# Editing a minibinder against a LuxR-family regulator

The target is a two-component transcriptional regulator of the LuxR family from the Enterobacter cloacae complex.

Target sequence: MEEVIYVIDDDDAYRSFVVQFLTAAGYQTFDFSNAEEFLSSPIVDHPSCLILELNLPRMNGFDVMDALKARGCAIPVLILTKSGSIPACVRAMKAGARDFLTKPVEPEQLLRVVNEVLIDATNHFLEQQRLFELCKKLPGVDAT

Starting binder sequence: MRKAEIVPNTNEYAPDWVFIRLTAIDEDGRLVSRDAPIPKRLAKRYYRKAKRALKNPGLSLEEVQKAVMRELRAELRQ

Predicted structure:
């Protein structure tokens, strides 16, 4: 089971660095230069997280978080943005972002945060599988 | 002929990192490689770990890279 990272950032050079760095660190990555392309793509059934720039054209990072919430998608969101301010951070965290990082990020910090989030996501995924298997063994599984 | 070497990183976004470059010749005679990004401060230790792992002919370059990065991620969690 491979951990998956999605990256949305319209800065091609910085997005390329993040993707190459995390891919070389052993993660499977999918990147998008805009929000619309990400939202049109299927999200894999694997432990995952989303690295998200707030300042995007048309649909900004807050619009992406709203769209994910509306779809019932609980993917952990890590904000990585040039547009860091205390109000933006507060808004992002209230919207459910797991963490808020400003560019330029130290690569070791990025790796630590991603690693922590994906370990938690993997544990949650495995617990959901365990509960699913237990429910298959119970009469009337659909009653709960 | 499989080898590991420490290669400078010129990427402006990761100046305190290097790559451990793993190389081999494949069945077609082509040079193949994989890079493992490692903090400069840990480069010598992870270089030695990579060299040791390359001695196992049952591991591909990709498997060595992943094992090295798995160890690094575990260490950085501390």
């Amino acid at each position: 089971m491979e951990e998956v990272i999605y990256v949305i950032d319209d800065d091609d050079a910085y997005r390329s660095f993040v993707v190459q760095f995390l891919t070389a660190a052993g993660y499977q990555t999918f990147d998008f230069s805009n929000a619309e392309e990400f939202l049109s793509s299927p999200i894999v059934d694997h432990p995952s997280c989303l690295i998200l720039e707030l300042n995007l054209p048309r649909m900004n990072g807050f619009d992406v978080m709203d769209a994910l919430k509306a779809r019932g998608c609980a993917i952990p969101v890590l904000i990585l943005t040039k547009s860091g301010s205390i109000p933006a951070c507060v808004r992002a965290m209230k919207a459910g972002a797991r963490d808020f990082l400003t560019k330029p990020v130290e690569p070791e910090q990025l790796l630590r945060v991603v690693n922590e989030v994906l370990i938690d996501a993997t544990n949650h995924f495995l617990e959901q599988q365990r509960l699913f298997e237990l429910c298959k063994k119970l009469p009337g599984v659909d009653a709960t | 002929m499989r080898k590991a070497e420490i290669v400078p990183n010129t990427n402006e976004y990761a100046p305190d990192w290097v790559f451990i470059r793993l190389t081999a010749i494949d069945e077609d005679g082509r040079l193949v490689s994989r890079d493992a990004p490692i903090p400069k401060r840990l480069a010598k230790r992870y270089y030695r770990k990579a060299k040791r792992a390359l001695k196992n002919p049952g591991l591909s370059l990709e498997e060595v890279q992943k094992a090295v990065m798995r160890e690094l991620r575990a260490e950085l969690r501390q």

All structures and binding outcomes described here are computed predictions, not measurements.

## Variant 1: L72I

Replacing L72 in the binder's second helix with isoleucine gives a large predicted loss against the starting design. The leucine only grazes target L111, yet with isoleucine the binder can no longer be placed reliably. So marginal a contact does not explain the result. Isoleucine branches closer to the backbone and may disturb the binder's own helix or core.

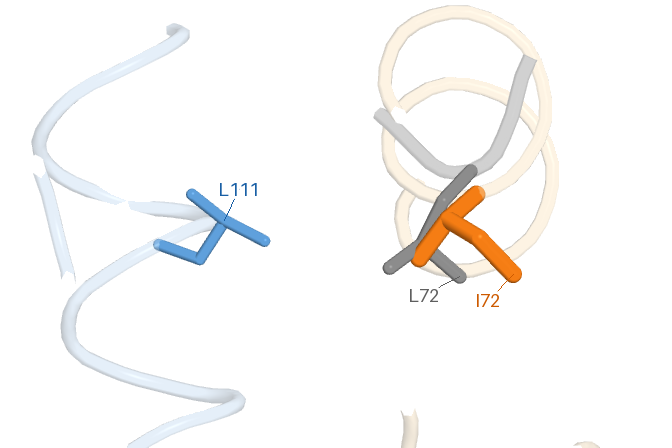
L72I beside target L111, with the old side chain in gray, the new one in orange and the target in blue. Dashes in these pictures mark polar contacts in a single prediction; the description keeps to bonds found in a majority of the models.

## Variant 2: R41Y

R41Y, in the binder's first helix, leaves predicted binding about the same. Arginine forms a salt bridge with target E108, and tyrosine makes a hydrogen bond to the same glutamate. A positive charge therefore seems unnecessary here. The edit is not kept.

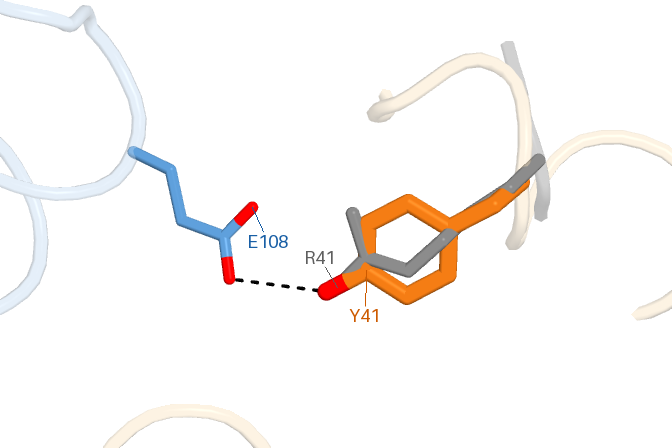
R41Y shown with target E108.

## Variant 3: D35A

In the binder's third strand, D35A is predicted to diminish binding sharply. The aspartate makes only glancing contact with target A24, and the alanine variant has no dependable binding arrangement. The contacts leave the cause unclear, though the carboxylate may help support the binder's own structure.

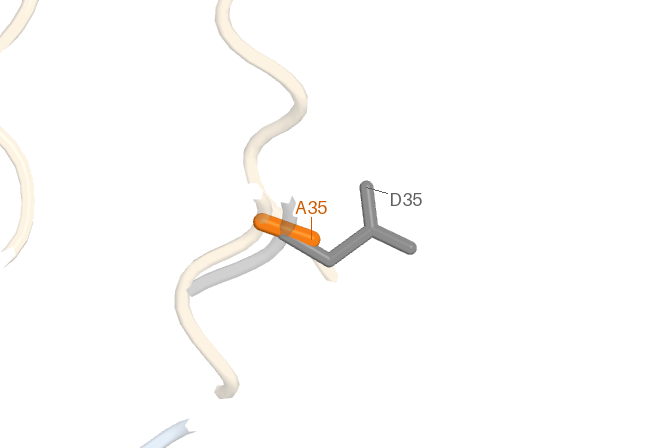
D35A, with no target residue near enough to be drawn.

## Variant 4: R77L

A predicted loss follows from R77L, near the end of the binder's second helix. Arginine rests against target I119, while the leucine variant yields no trustworthy model of the complex. Leucine might seem a natural partner for isoleucine, but its shorter, branched side chain may fit this site poorly.

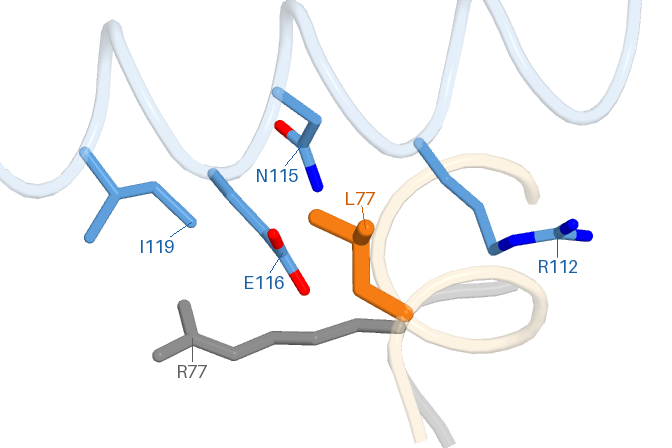
R77L overlaid on the earlier design's pose, with target R112, N115, E116 and I119.

## Variant 5: L76Y

L76Y, one position earlier in the same helix, is predicted to diminish binding. Leucine lies against target E108, and with tyrosine the binder's placement becomes uncertain. One plausible reading is that the bulky, rigid ring has too little room. The starting design is still the running best.

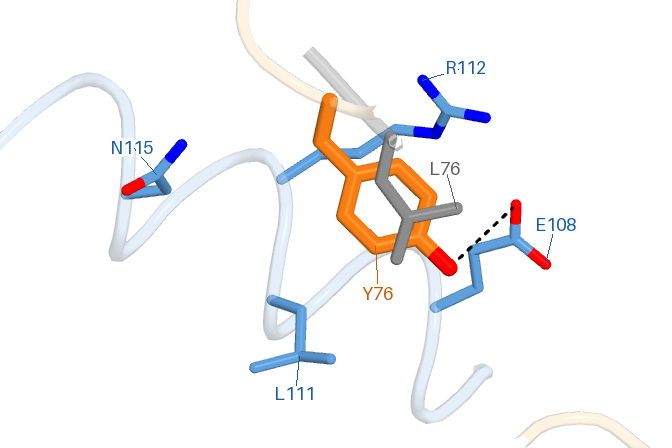
L76Y among target E108, L111, R112 and N115.

## Variant 6: R77M

Changing binder R77 to methionine brings a predicted gain. Where arginine met target I119, methionine lies along target R112, N115 and E116. Elsewhere, binder A14 loses touch with target P107, and binder R73 gives up its salt bridge to target E3 and its backbone hydrogen bond to target N115.

Methionine is unbranched and flexible, so it may follow the target helix in a way leucine cannot. Hydrophobicity alone would not account for their opposite outcomes. R77M is carried forward into the running best.

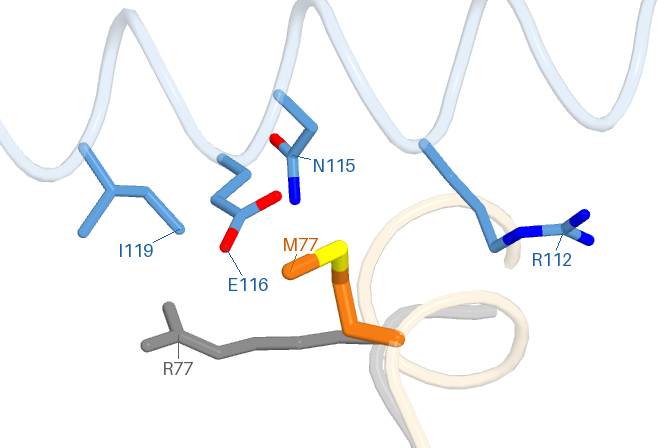
R77M with target R112, N115, E116 and I119.

## Variant 7: P37A

P37A, in the binder's third strand, is predicted to boost binding. Alanine keeps proline's contacts with target F21 and A24 and adds a backbone-to-backbone hydrogen bond with that A24. Binder A14 also regains target P107, binder F19 meets target A24, and binder Q65 hydrogen-bonds to the backbone of target T23.

Proline has no amide hydrogen to donate, and its ring restricts the backbone. Alanine lifts both limits, which probably lets the strand settle against the target helix. The running best now carries R77M and P37A.

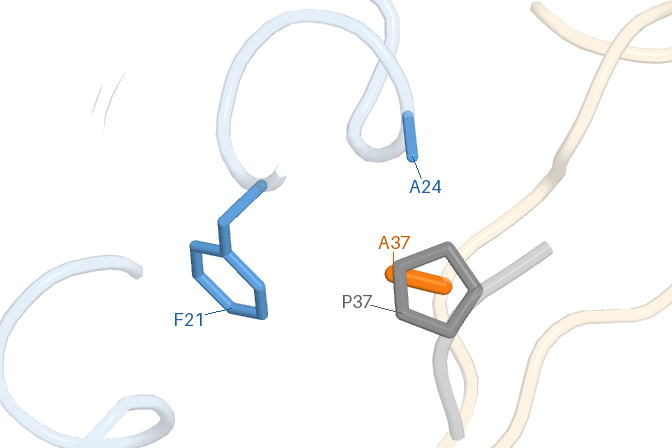
P37A next to target F21 and A24.

## Variant 8: R73K

Exchanging R73 for lysine in the binder's second helix produces a predicted gain. Like arginine, lysine hydrogen-bonds to target Y27 and nestles against target Y27, L111 and N115. It lacks arginine's hydrogen bonds to target N115 and the backbone of target A25. Binder Q65 and M69 also lose their contacts with target A24, and binder M77 leaves target N115.

These lost contacts do not explain the improvement, although the slimmer lysine may be easier to accommodate. R73K joins R77M and P37A in the running best.

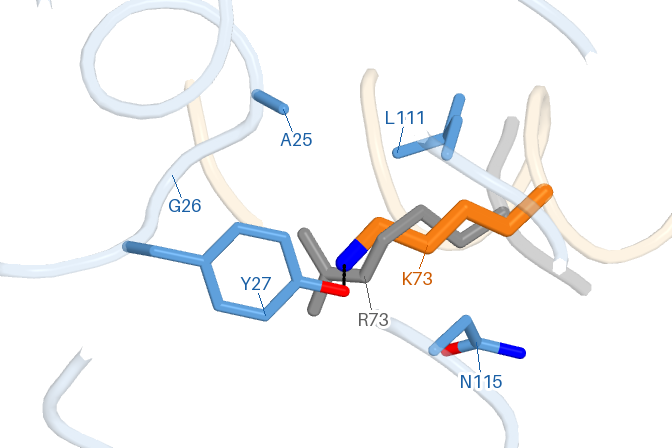
R73K with target A25, G26, Y27, L111 and N115.

## Variant 9: S33N

Predicted binding is essentially unchanged by S33N, in the binder's third strand. Neither serine nor asparagine keeps a steady contact with the target, which likely explains the tolerance. Binder K73 no longer leans on target N115, at no evident cost. Serine stays.

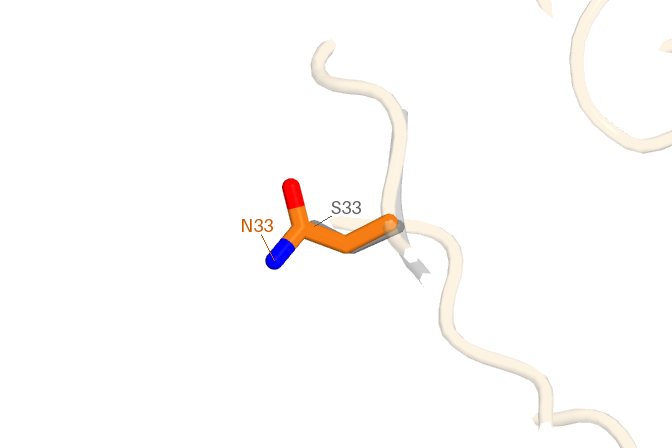
S33N, with no target residue within drawing distance.

## Variant 10: E62D

E62D, in the binder's second helix, makes no appreciable difference to predicted binding. Glutamate sits near the similarly negative target E2, and the shorter aspartate preserves that like-charge pairing. Binder Q65 recovers its hydrogen bond to the backbone of target A24, while binder K73 loses contact with target N115. The edit is set aside.

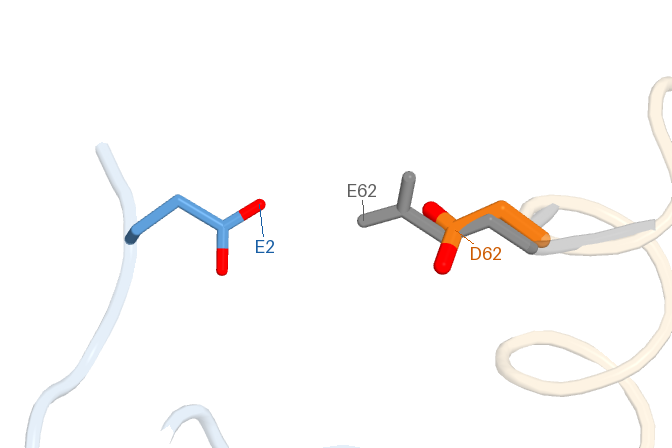
E62D near target E2.

## Variant 11: E62R

Reversing the charge at the same binder position with E62R leaves predicted binding level with the running best. Arginine turns the like-charge pairing into a salt bridge with target E2 and hydrogen-bonds to the backbone of target G26, while binder K73 again parts from target N115. Surface salt bridges often contribute little because water competes for both partners, which may be the case here. Glutamate is retained.

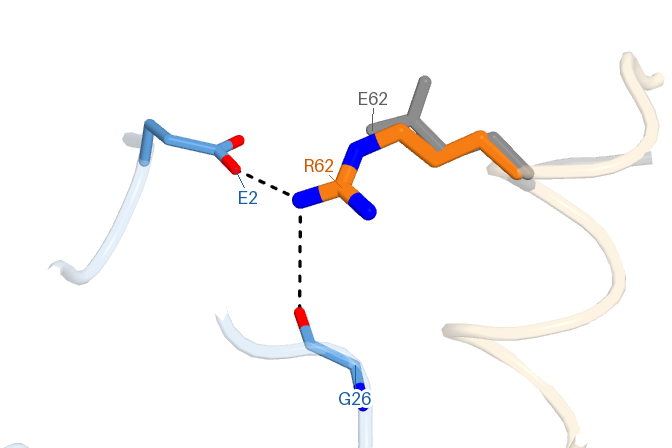
E62R with target E2 and G26.

## Variant 12: W17Y

W17Y, in the binder's second strand, results in a predicted loss. Tryptophan spans target F21, P107 and E108, bridging separate helices. Tyrosine still reaches target F21 and P107 but misses E108. The broader indole ring probably covers this largely nonpolar patch more completely, and the running best keeps it.

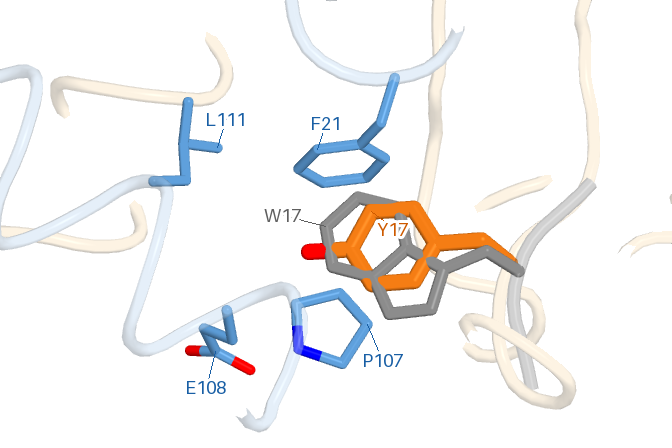
W17Y facing target F21, P107, E108 and L111.

## Variant 13: Y13W

With Y13W, in a binder loop, predicted binding holds steady. Tyrosine already lies against the aromatic target residues Y14 and F17. Tryptophan keeps those partners and extends to target A13. Either ring seems sufficient for this patch, and the edit is not adopted.

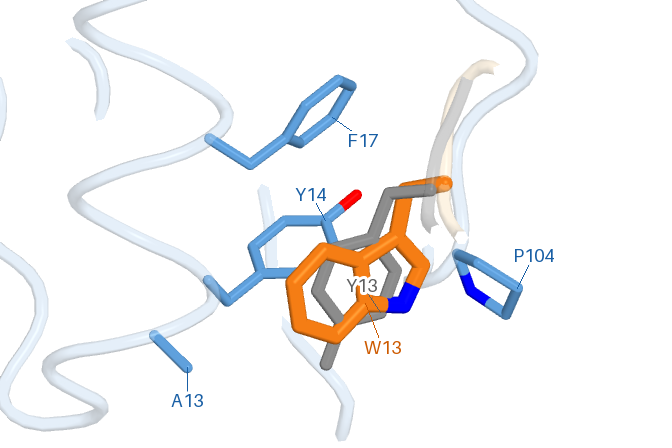
Y13W with target A13, Y14, F17 and P104.

## Variant 14: R41G

Removing the side chain of binder R41 through R41G has little effect on predicted binding. The salt bridge to target E108 disappears and glycine makes no lasting contact, while binder M77 picks up target L111. Together with R41Y, this suggests that the salt bridge is dispensable. The running best is unchanged.

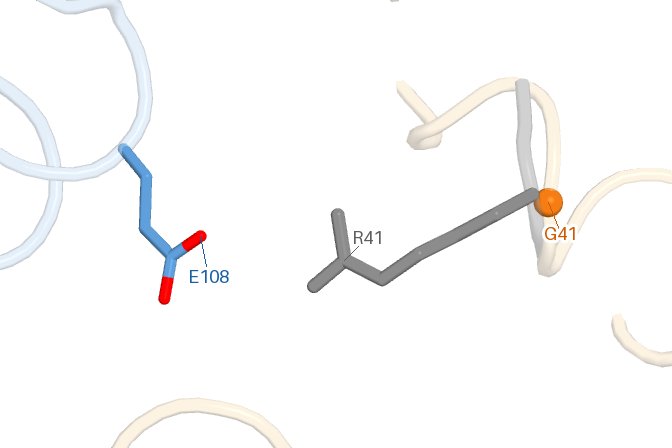
R41G beside target E108.

## Variant 15: M77R

M77R restores the binder's original residue and is predicted to bind about as well as the running best. Methionine now rests on target R112, whereas arginine only skims target N115, E116 and I119. Its earlier advantage is no longer apparent with P37A and R73K present, so the value of methionine seems to depend on the surrounding sequence. M77 is nevertheless retained.

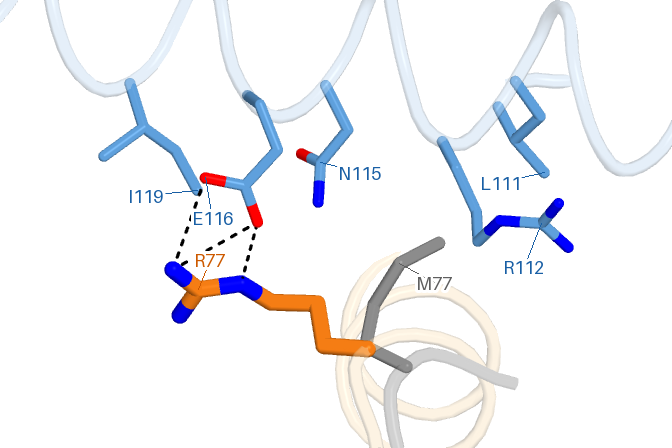
M77R with target L111, R112, N115, E116 and I119.

## Variant 16: E62S

Neither a predicted gain nor a loss comes from E62S in the binder's second helix. Serine removes the negative charge near target E2 and forms no persistent contact, and binder K73 slips off target N115. Acidic, basic and neutral residues all fare alike, suggesting that charge here matters little. The edit is dropped.

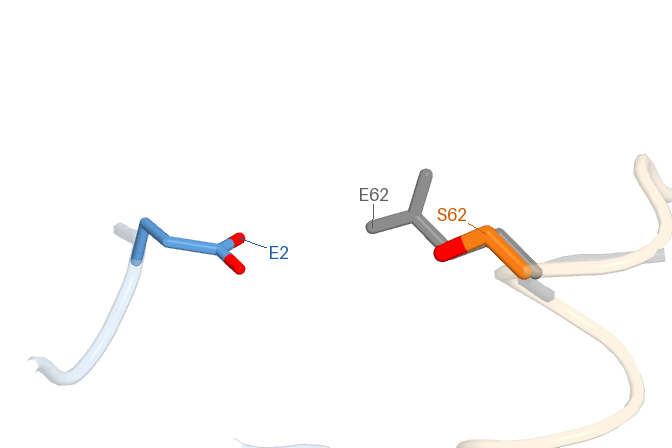
E62S shown with target E2.

## Variant 17: N11S

The binder loop edit N11S leaves predicted binding much as it was. Asparagine sits against target F17, which the smaller serine only brushes, and binder K73 loses its contact with target N115. Neither contact appears essential. The running best keeps asparagine.

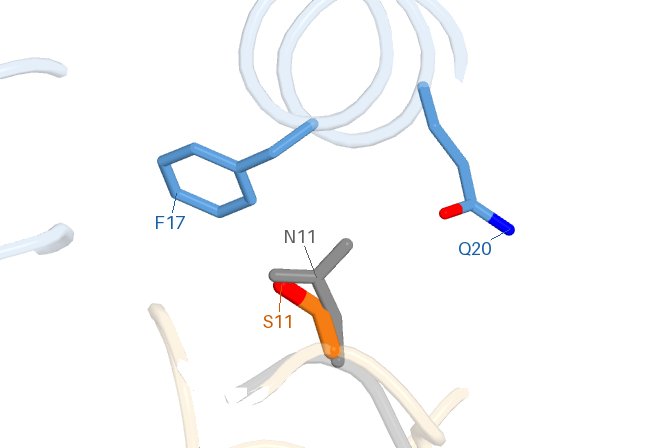
N11S near target F17 and Q20.

## Variant 18: M69R

M69R, in the binder's second helix, is predicted to diminish binding greatly. Methionine presses against target A25, and with arginine no convincing bound arrangement emerges. The likely problem is a bulky charged group forced against a small nonpolar side chain, where it would shed water without a compensating charge. Methionine stays.

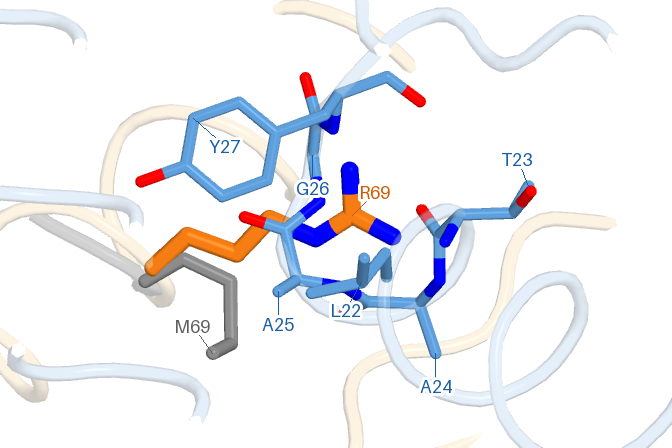
M69R overlaid on the earlier design's pose, with target L22, T23, A24, A25, G26 and Y27.

## Variant 19: Q65S

Shortening Q65 to serine, also in the binder's second helix, gives a predicted loss. Glutamine hydrogen-bonds to the backbone of target T23, while serine has no stable contact with the target. Both side chains are polar, so the difference is probably reach. The edit is not carried forward.

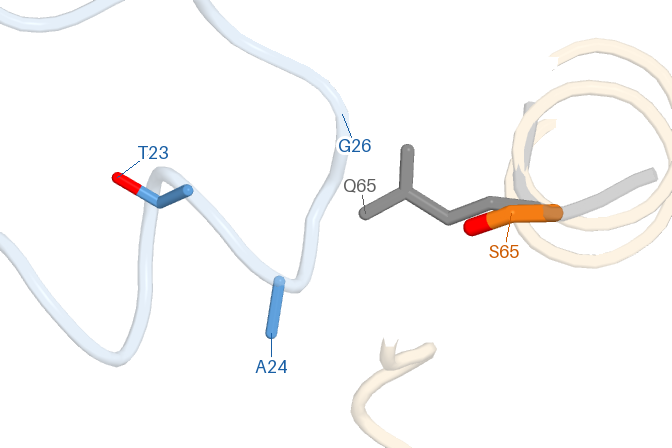
Q65S with target T23, A24 and G26.

## The final design: P37A, R73K and R77M

The best design overall is variant 8, which combines P37A, R73K and R77M. It shows a large predicted gain over the start, and its interface is modelled with confidence.

Final binder sequence: MRKAEIVPNTNEYAPDWVFIRLTAIDEDGRLVSRDAAIPKRLAKRYYRKAKRALKNPGLSLEEVQKAVMRELKAELMQ

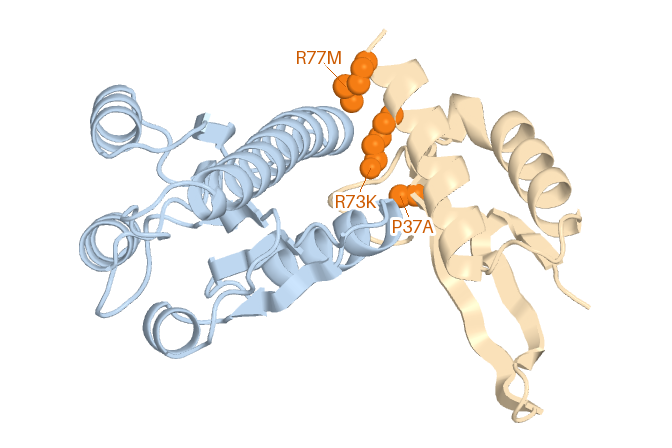
The final complex, with the target in pale blue, the binder in pale orange and the side chains changed by P37A, R73K and R77M as orange spheres.

## What this target wants from a binder

The predictions favor nonpolar cover for target F21, A24, A25 and P107. On the binder, this means a broad tryptophan at 17, a methionine at 69, and an alanine at 37 whose backbone can hydrogen-bond to target A24. Either tyrosine or tryptophan at binder position 13 serves target Y14 and F17.

Around this patch, they favor polar side chains with reach: binder Q65 for the backbone of target T23, and binder K73 for target Y27 and L111. Along the target helix bearing E108 and R112, leucine suits binder position 76 and a flexible, unbranched side chain suits 77, where methionine and arginine are comparable in the final design. Charge pairing at binder positions 41 and 62 shows no clear predicted benefit, and positions 11 and 33 tolerate the polar swaps tried.

The predictions argue against arginine at binder position 69, a smaller ring at 17, a short side chain at 65, proline at 37, tyrosine at 76 and leucine at 77. They also favor preserving binder L72 and D35, which hardly touch the target in the starting design but whose replacements bring large predicted losses.